A tyrosine on a β-strand lay at the heart of this site, with largely nonpolar strand residues around it and the C-terminal tail nearby. The target was a bacterial transcription regulator AsnC/Lrp ligand binding domain-containing protein, and the binder was a 116-residue nanobody. All structures and changes in binding described here were computed, not measured at the bench.

Target sequence: MPLNAYVLIHVSGPQTMSALRKIQKFKGVMSAHVVVGPYDVIAFVEGDNHKEIGDLVFTKIRRVQGVTATTTCFAMEV

Starting nanobody: QVQLQESGGGLVQPGGSLRLSCAASGDISSIFPMGWYRQSPGKQRELVATIIPGIGPFHVYSVKGRFTISRENAKNAWYLQMNSLKPEDTGVYYCHAASSKSRQSWGQGTQVTVSS

In silico complex, binder last:
């Protein structure tokens, strides 16, 4: 079963648009947008399991030049 | 399976306001996150606003200061208050929800038309 998450991303100001364009192209990134708020970019991601999403975040998104921090928000069961 | 139903769209003059509502039913125990998207003719569906419980609402820059997303937990509903509407806001507005156990859920859409 696929998992979905939002990844909340801080990007250094001058690099926001170049980072956005790279993030939008990764496999597993369903969409990404520049937003107003405490973060600069929000990516909506999908993976087959937590490891796949973790790999996307740690080996791809975080390695984009200008990305300074990320926070991954999974849906919660209640 | 979560089912979503939008309401509140319509025809409005530039500068006017509308309040969109999204009601969720079915298996709503795991909804997270939730938001609004819109689609203009000939364009791809785009994010307008989303709310992540415990963190806060997020809006795209094009609606900054004009639109506000909110959630009413007791009714399993969320809303998009749209003020100072412009012709470029015209489109079909969809509510959206996702969870870790299920695929994305989309409503059928509600038309918003801003014209003089």
């Amino acid at each position: 079963m696929p998992l979905n998450a939002y990844v909340l991303i801080h990007v250094s100001g001058p690099q926001t648009m170049s980072a956005l364009r790279k993030i939008q192209k990764f496999k597993g990134v369903m969409s990404a947008h520049v937003v107003v708020g405490p973060y600069d970019v929000i990516a909506f991601v999908e993976g087959d399991n937590h490891k796949e999403i973790g790999d996307l975040v740690f080996t791809k998104i975080r390695r984009v030049q200008g990305v300074t921090a990320t926070t991954t928000c999974f849906a919660m069961e209640v | 399976q979560v089912q979503l139903q939008e309401s509140g769209g319509g025809l409005v003059q530039p500068g006017g306001s509308l309040r969109l509502s999204c009601a969720a039913s079915g298996d709503i125990s795991s909804i997270f996150p939730m938001g609004w998207y819109r689609q203009s003719p000939g364009k791809q569906r785009e994010l307008v606003a989303t709310i992540i419980p415990g963190i806060g609402p997020f809006h795209v820059y094009s609606v900054k200061g004009r639109f506000t997303i909110s959630r009413e937990n007791a009714k399993n509903a969320w809303y998009l208050q749209m003020n100072s509407l412009k012709p470029e806001d015209t489109g079909v507005y969809y509510c959206h929800a996702a969870s870790s156990k299920s695929r994305q859920s989309w409503g059928q859409g509600t038309q918003v038309t801003v014209s003089s």

Residues were numbered sequentially along each chain, not by an antibody scheme. In the starting model, the target's Tyr6 met the binder's Pro33 and Ile52 and formed a hydrogen bond with its Tyr37. CDR2 covered the target's Leu8, CDR3 rested on its Phe44, and both CDR1 and CDR3 reached the tail. Framework residues lined the target from His33 to Val36. Each mutation was made in the template, meaning the best design so far, and compared with it.

Step 1 put tyrosine in place of Phe58 in the binder's CDR2. The predicted effect on binding, judged against the template, was a reduction. The phenylalanine had sat among the target's Leu8, Val35, Pro38, Tyr39 and Ile42, whereas the variant could not be placed reliably. The added hydroxyl may have been hard to accommodate in so nonpolar a patch. The starting design remained the template.

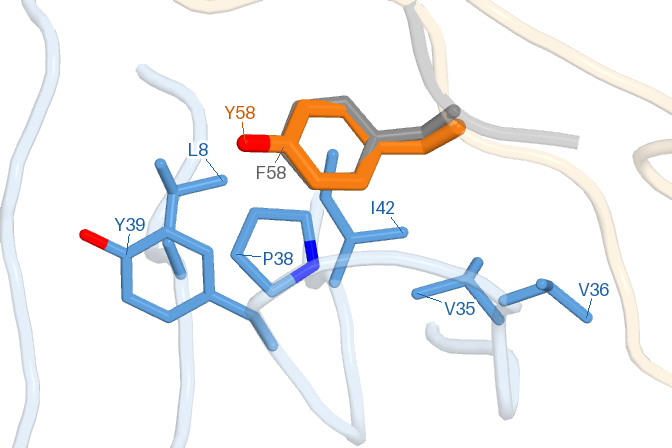
Tyrosine in place of Phe58, with the old side chain gray, the new one orange, and target residues including Leu8, Val35, Tyr39 and Ile42 blue. These views use one predicted model apiece and draw its polar contacts as dashes; only those that persist from model to model count as bonds in the text.

In step 2, with leucine in place of the binder's Phe58, the complex was predicted to form less readily. The ring's packing around the target's Leu8 and Val35 gave way to an uncertain arrangement of the two chains. Since leucine is also nonpolar, hydrophobicity alone seemed insufficient here, and the mutation was dropped.

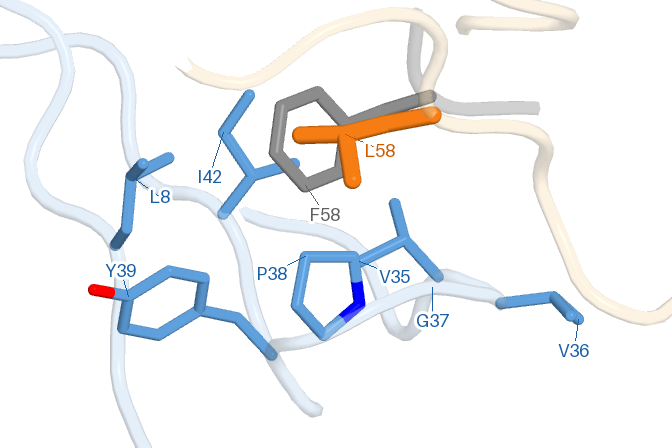
Leucine in place of Phe58, beside the target's Leu8, Val35 to Tyr39, and Ile42.

Step 3, isoleucine in place of Phe58, left the binder's modelled hold on the target tighter. Of the ring's former partners, the smaller side chain kept only Val35. Elsewhere, however, the binder's Leu47 gained packing against the target's Ile42, and its Tyr61 formed a backbone hydrogen bond with the target's Val34. A compact, β-branched residue may have let the framework settle closer to that strand. This variant became the template.

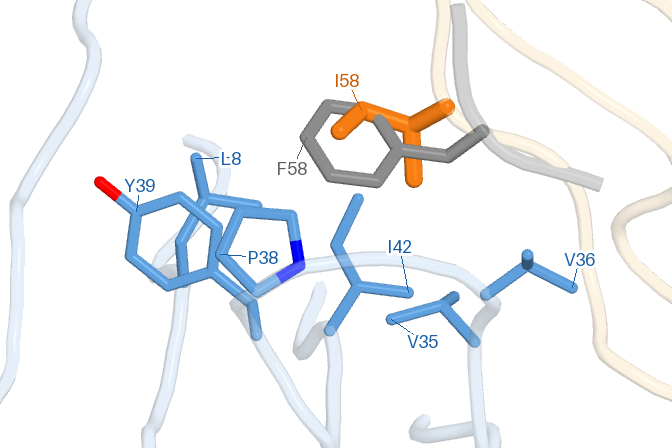
Isoleucine in place of Phe58, among target residues including Leu8, Val35, Tyr39 and Ile42.

Step 4 introduced aspartate in place of Ser99 in CDR3, and the computed affinity was lower than the template's. Both side chains only grazed the target's Ala75. The losses lay elsewhere: the binder's Leu47 gave up a backbone hydrogen bond to the target's His33, and its Ala98 came off the target's Phe44. The new charge may have shifted the loop, perhaps because the tail carried an acidic residue too. Serine stayed.

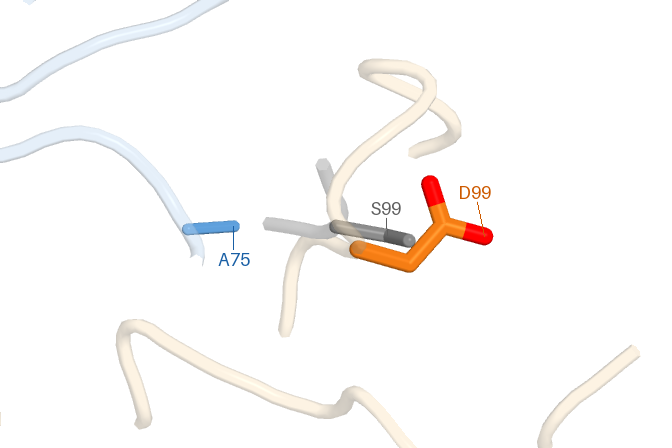
Aspartate in place of Ser99, next to the target's Ala75.

The binder of step 5, carrying glutamate in place of Ile58, fell far short of the template in predicted binding. Isoleucine had rested against the target's Val35, but no dependable model of the complex emerged with glutamate. Burying a carboxylate against nonpolar side chains is costly, which plausibly accounted for the size of the loss. The template was unchanged.

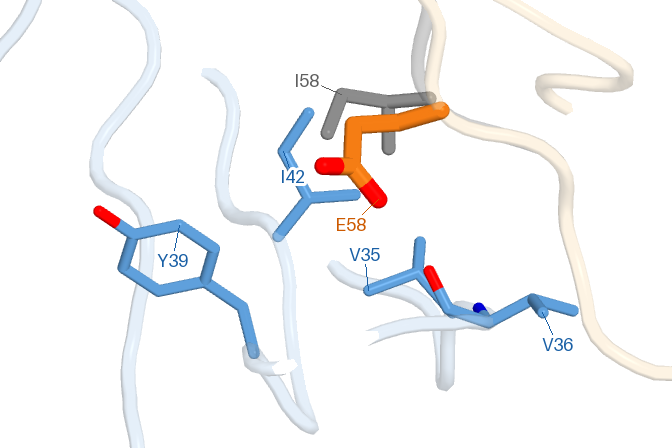
Glutamate in place of Ile58, with the variant laid onto the earlier design's pose near the target's Val35, Val36, Tyr39 and Ile42.

In step 6, the effect of methionine in place of the binder's Ile58 was a large reduction in predicted binding. The docking became too uncertain to show what replaced the contact with the target's Val35. Methionine is nonpolar but long and flexible, and together with the leucine result it suggested that this position depended on shape. Isoleucine was retained.

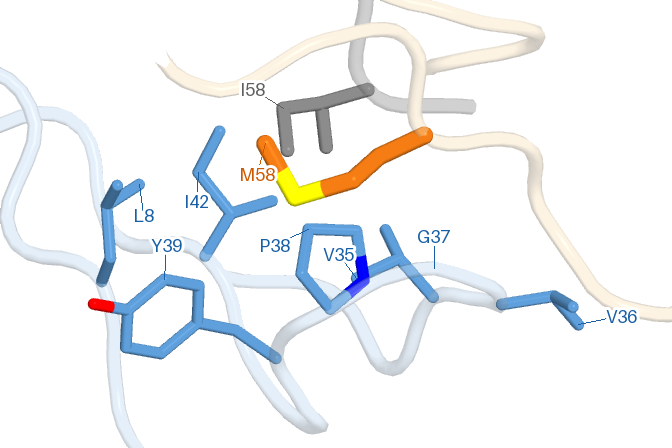
Methionine in place of Ile58, with the target's Leu8, Val35 to Tyr39, and Ile42.

With serine in place of Phe32 in CDR1, step 7 gave a complex expected to form more readily. The phenylalanine had lain against the target's Cys73, Phe74 and Ala75 in the starting design, but in the current template it merely brushed Ala75. Serine made a similarly faint contact with the target's Met76. The contacts did little to explain the gain, though removing a bulky, underused ring may have made room for the tail. The mutation was carried forward alongside Ile58.

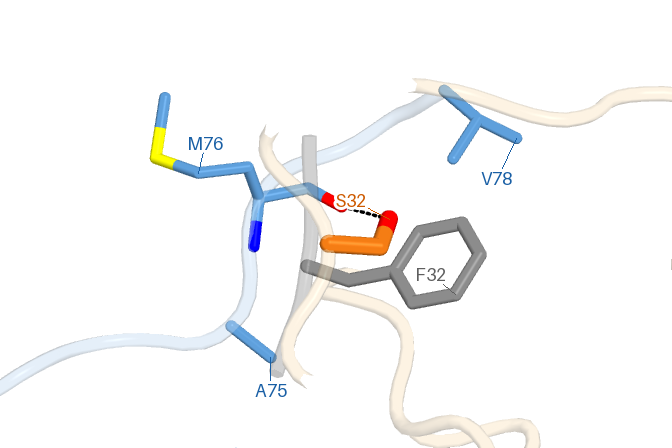
Serine in place of Phe32, near the target's Ala75, Met76 and Val78.

Alanine in place of Ile31, the CDR1 mutation of step 8, left the binder's predicted hold about as it was. Isoleucine had made no consistent contact with the target, while alanine lay against the target's Met76. A methyl group offers little surface, so the new contact perhaps added too little to matter. The template kept Ile31.

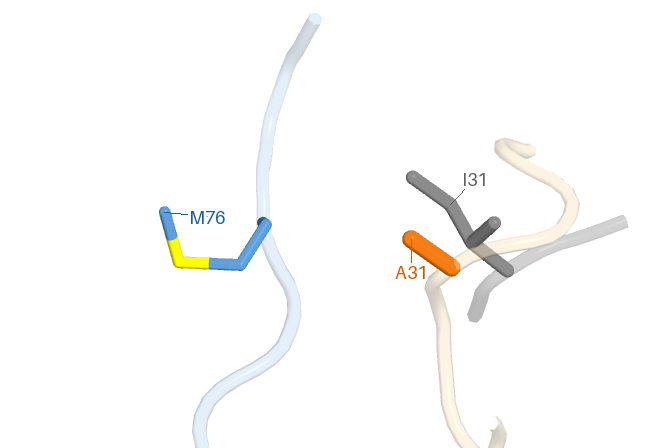
Alanine in place of Ile31, beside the target's Met76.

Step 9 placed phenylalanine in place of His96 at the base of CDR3, and the modelled affinity was far lower than the template's. Histidine had been in light contact with the target's Tyr6 and Phe44; the variant had no trustworthy bound position. Despite those aromatic neighbours, the space may have been too tight for a larger ring, or the histidine's polarity may have mattered. His96 stayed.

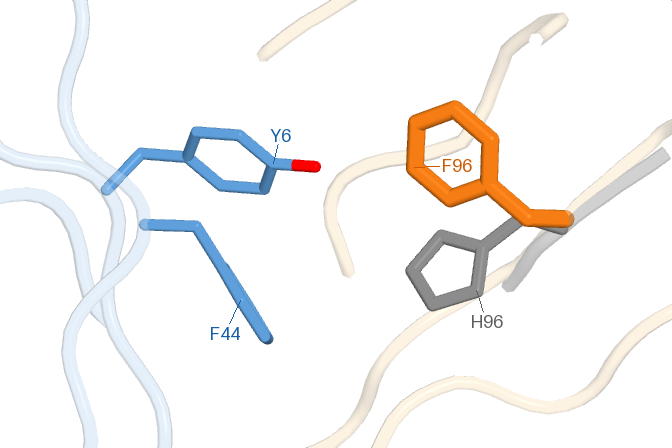
Phenylalanine in place of His96, with the target's Tyr6 and Phe44.

In step 10, the binder carrying threonine in place of Ser32 roughly matched the template in predicted binding. Serine had just reached the target's Met76, and threonine made no lasting contact. Either small polar side chain seemed acceptable, consistent with a position where packing contributed little. The template retained serine.

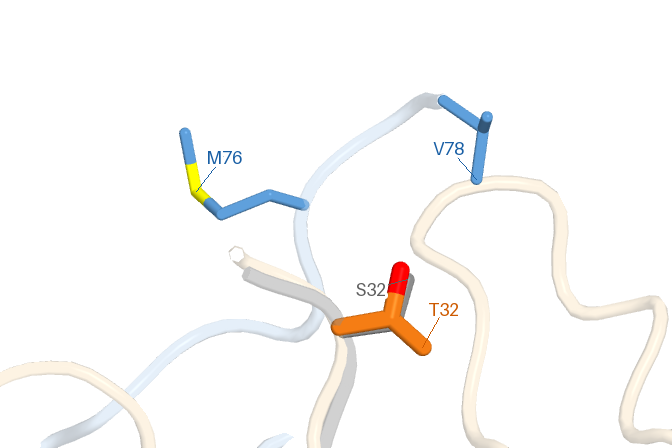
Threonine in place of Ser32, near the target's Met76 and Val78.

Step 11 put isoleucine in place of Lys101 in CDR3, and the computed effect on binding was a reduction. Lysine had formed a salt bridge with the target's Glu77. Isoleucine instead lay against the target's Leu3 and made a backbone hydrogen bond with its Asn4. The binder's Ile31 also gained contact with the target's Val78, while its Ser102 lost a hydrogen bond to the backbone of the target's Pro2. The new contacts apparently did not repay the loss of that bond and the charge pair, and lysine was kept.

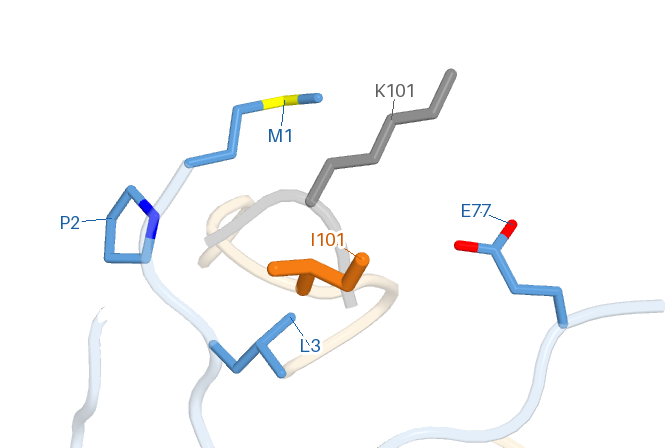
Isoleucine in place of Lys101, with the target's Met1, Pro2, Leu3 and Glu77.

With lysine in place of Pro53 in CDR2, the complex of step 12 was predicted to form more readily. Proline had had no regular partner, whereas lysine packed against the target's Met76, presumably through its long aliphatic stem. CDR1 also engaged the tail: Ser32 made a backbone hydrogen bond with the target's Met76, and Ser30 both packed against the target's Val78 and hydrogen-bonded to its backbone. These gains seemed to outweigh the contacts lost between the binder's Ile52 and Ser100 and the target's Leu8 and Glu77, respectively. Lys53 joined Ser32 and Ile58 in the template.

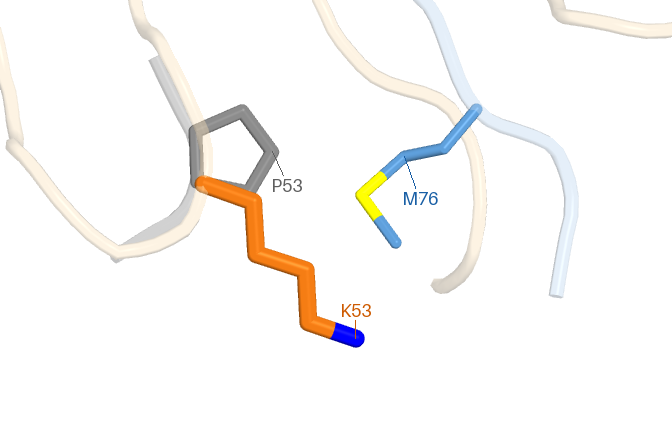
Lysine in place of Pro53, beside the target's Met76.

Step 13, phenylalanine in place of Ile58, restored the starting residue and left the binder's modelled hold looser. By now isoleucine reached the target's Leu8, Val35 and Ile42. Phenylalanine touched these and Tyr39 as well, but the binder's distant Ser30 lost its hydrogen bond to the backbone of the target's Val78. As in step 3, the ring's broader local contact may have come at the expense of the overall fit. Ile58 stayed.

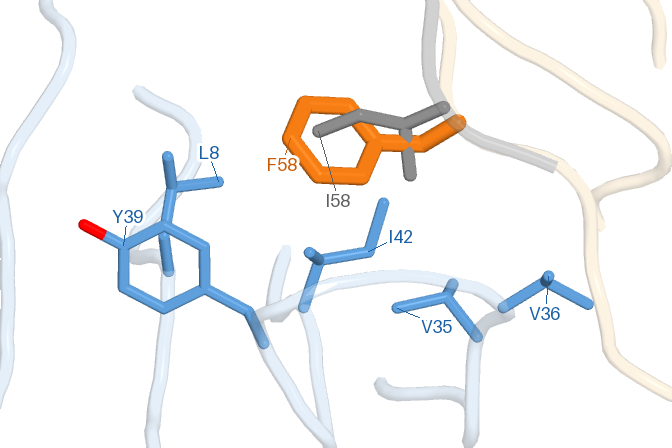
Phenylalanine in place of Ile58, among the target's Leu8, Val35, Val36, Tyr39 and Ile42.

For leucine in place of the binder's Ile31, in step 14, the expected affinity was about the same as the template's. Isoleucine now lay against the target's Glu77, while leucine only skimmed its Met76. The binder's Ser30 lost its hydrogen bond to the target's Val78 backbone, and its Ser100 came away from Met76. These losses had no clear cost, suggesting that the Ser30 bond was not decisive alone. The mutation was not adopted.

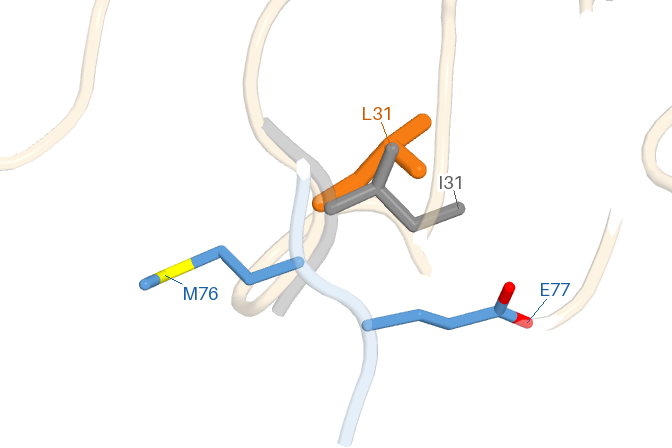
Leucine in place of Ile31, near the target's Met76 and Glu77.

The binder of step 15, with serine in place of Pro33 in CDR1, greatly underperformed the template in predicted binding. Proline had fitted against the target's Tyr6 and Ala75, but serine scarcely reached Tyr6. The binder's Ser30 lost its packing and hydrogen bond at the target's Val78, and its Ser32 lost the backbone bond with Met76. New contacts from the binder's Ser32 and Ser102 to the target's Ala75 and Leu3, respectively, did not compensate. Proline probably both covered the tyrosine and held CDR1 in shape for the tail, and it was retained.

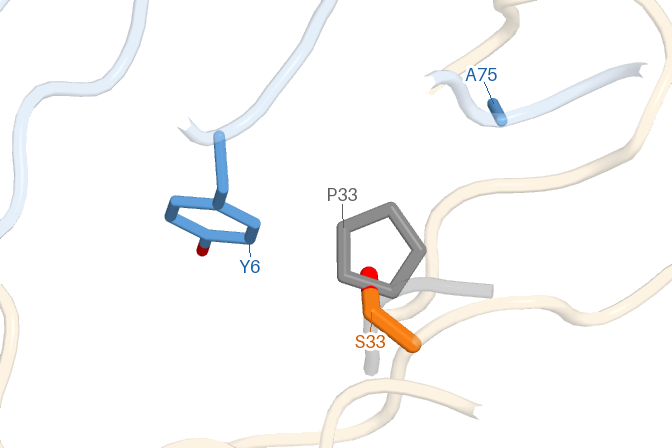
Serine in place of Pro33, with the target's Tyr6 and Ala75.

In step 16, the effect of threonine in place of Ile28 in CDR1 was a large reduction in computed binding. Neither residue made persistent contact with the target. In CDR3, Ser99 lost its hydrogen bond and packing with the target's Glu77, while Ser100 traded packing on the target's Met76 for a backbone bond there and contact with Glu77. These exchanges did not readily explain so large a drop, although isoleucine may have supported the loops from within the nanobody. Ile28 stayed.

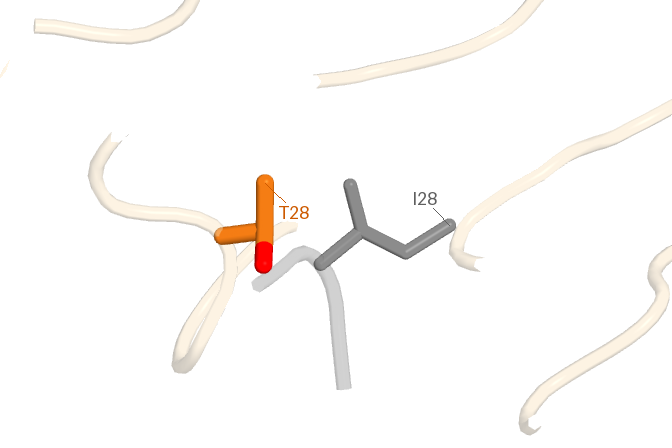
Threonine in place of Ile28, with no target residue close enough to be drawn.

With glutamate in place of the binder's Pro33, in step 17, the complex was predicted to form far less readily. Where proline had met the target's Tyr6 and Ala75, the variant yielded no credible docking. Like serine, glutamate removed the rigid nonpolar ring, and its charge probably suited this surface poorly as well. The template was unchanged.

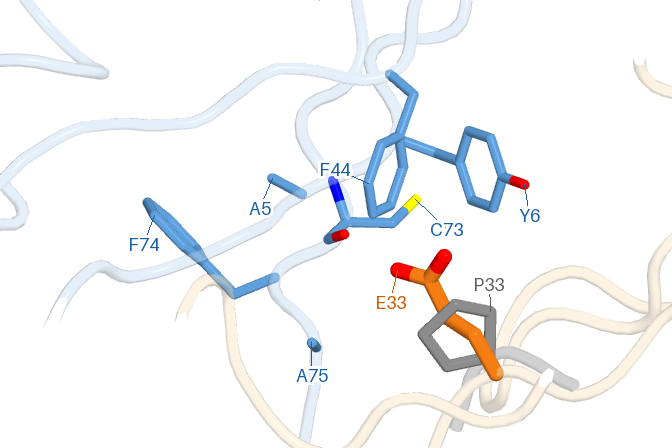
Glutamate in place of Pro33, with the variant laid onto the earlier design's pose among target residues including Tyr6, Phe44, Cys73 and Ala75.

Step 18, tryptophan in place of Ser99, left the binder's predicted hold much looser. Serine had by this stage been packing against the target's Glu77 and hydrogen-bonding to it; tryptophan lay on Val78 instead. The binder's Lys101 and Gln104 gained hydrogen bonds with the target's Asn4, but its Ile55 left the target's Cys73, its His96 left Phe44, and its Ser30 lost a bond to the Val78 backbone. The bulky indole seemed to have displaced the binder across the site, and serine was kept.

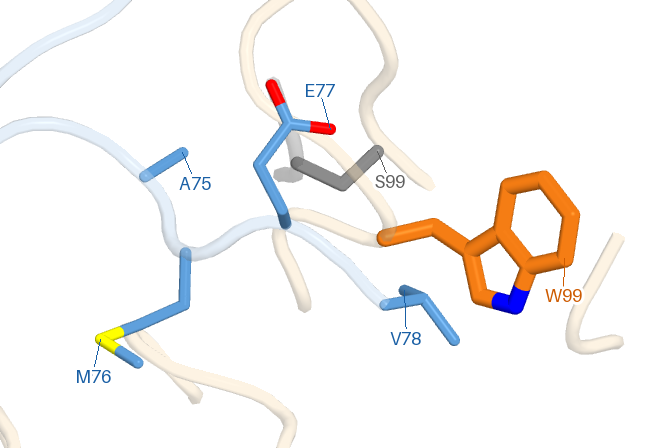
Tryptophan in place of Ser99, beside the target's Ala75, Met76, Glu77 and Val78.

The best design overall was the template from step 12, with serine in place of Phe32, lysine in place of Pro53 and isoleucine in place of Phe58. It was predicted to bind far better than the starting nanobody, and its interface was modelled with confidence.

Final nanobody: QVQLQESGGGLVQPGGSLRLSCAASGDISSISPMGWYRQSPGKQRELVATIIKGIGPIHVYSVKGRFTISRENAKNAWYLQMNSLKPEDTGVYYCHAASSKSRQSWGQGTQVTVSS

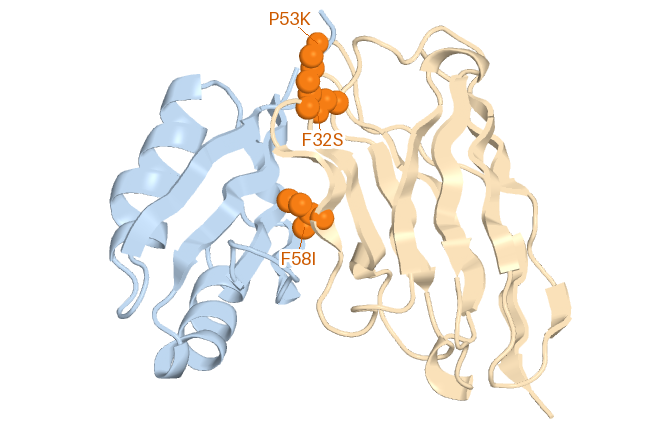
The whole final complex, with the target pale blue, the binder pale orange and the side chains that differ from the start as orange spheres.

Taken together, the predictions favored a binder that covered the target's strands with closely fitting side chains and made backbone hydrogen bonds on either side. The target's Tyr6 was met by the binder's Pro33, Thr50 and Ile52 and by a hydrogen bond from Tyr37, while its Phe44 was met by His96 and Gln104. The target's Leu8, Val35 and Ile42 were best served by a compact, β-branched hydrophobic residue at binder position 58, where isoleucine surpassed every alternative tried. Beside it, the backbones of the binder's His59 and Tyr61 paired with the target's Val36 and Val34.

Along the target's tail, the models favored a small polar residue at binder position 32 and lysine at 53 beside Met76, with serine at 99 and lysine at 101 beside Glu77. The binder's Ser30 held the terminal Val78, and position 31 tolerated both alanine and leucine. The predictions argued against aromatic, flexible or charged replacements for the binder's Ile58, acid or bulk at 99, phenylalanine at 96, and the loss of Pro33 or Lys101. They also favored keeping the nonpolar Ile28, even though it had no steady contact with the target.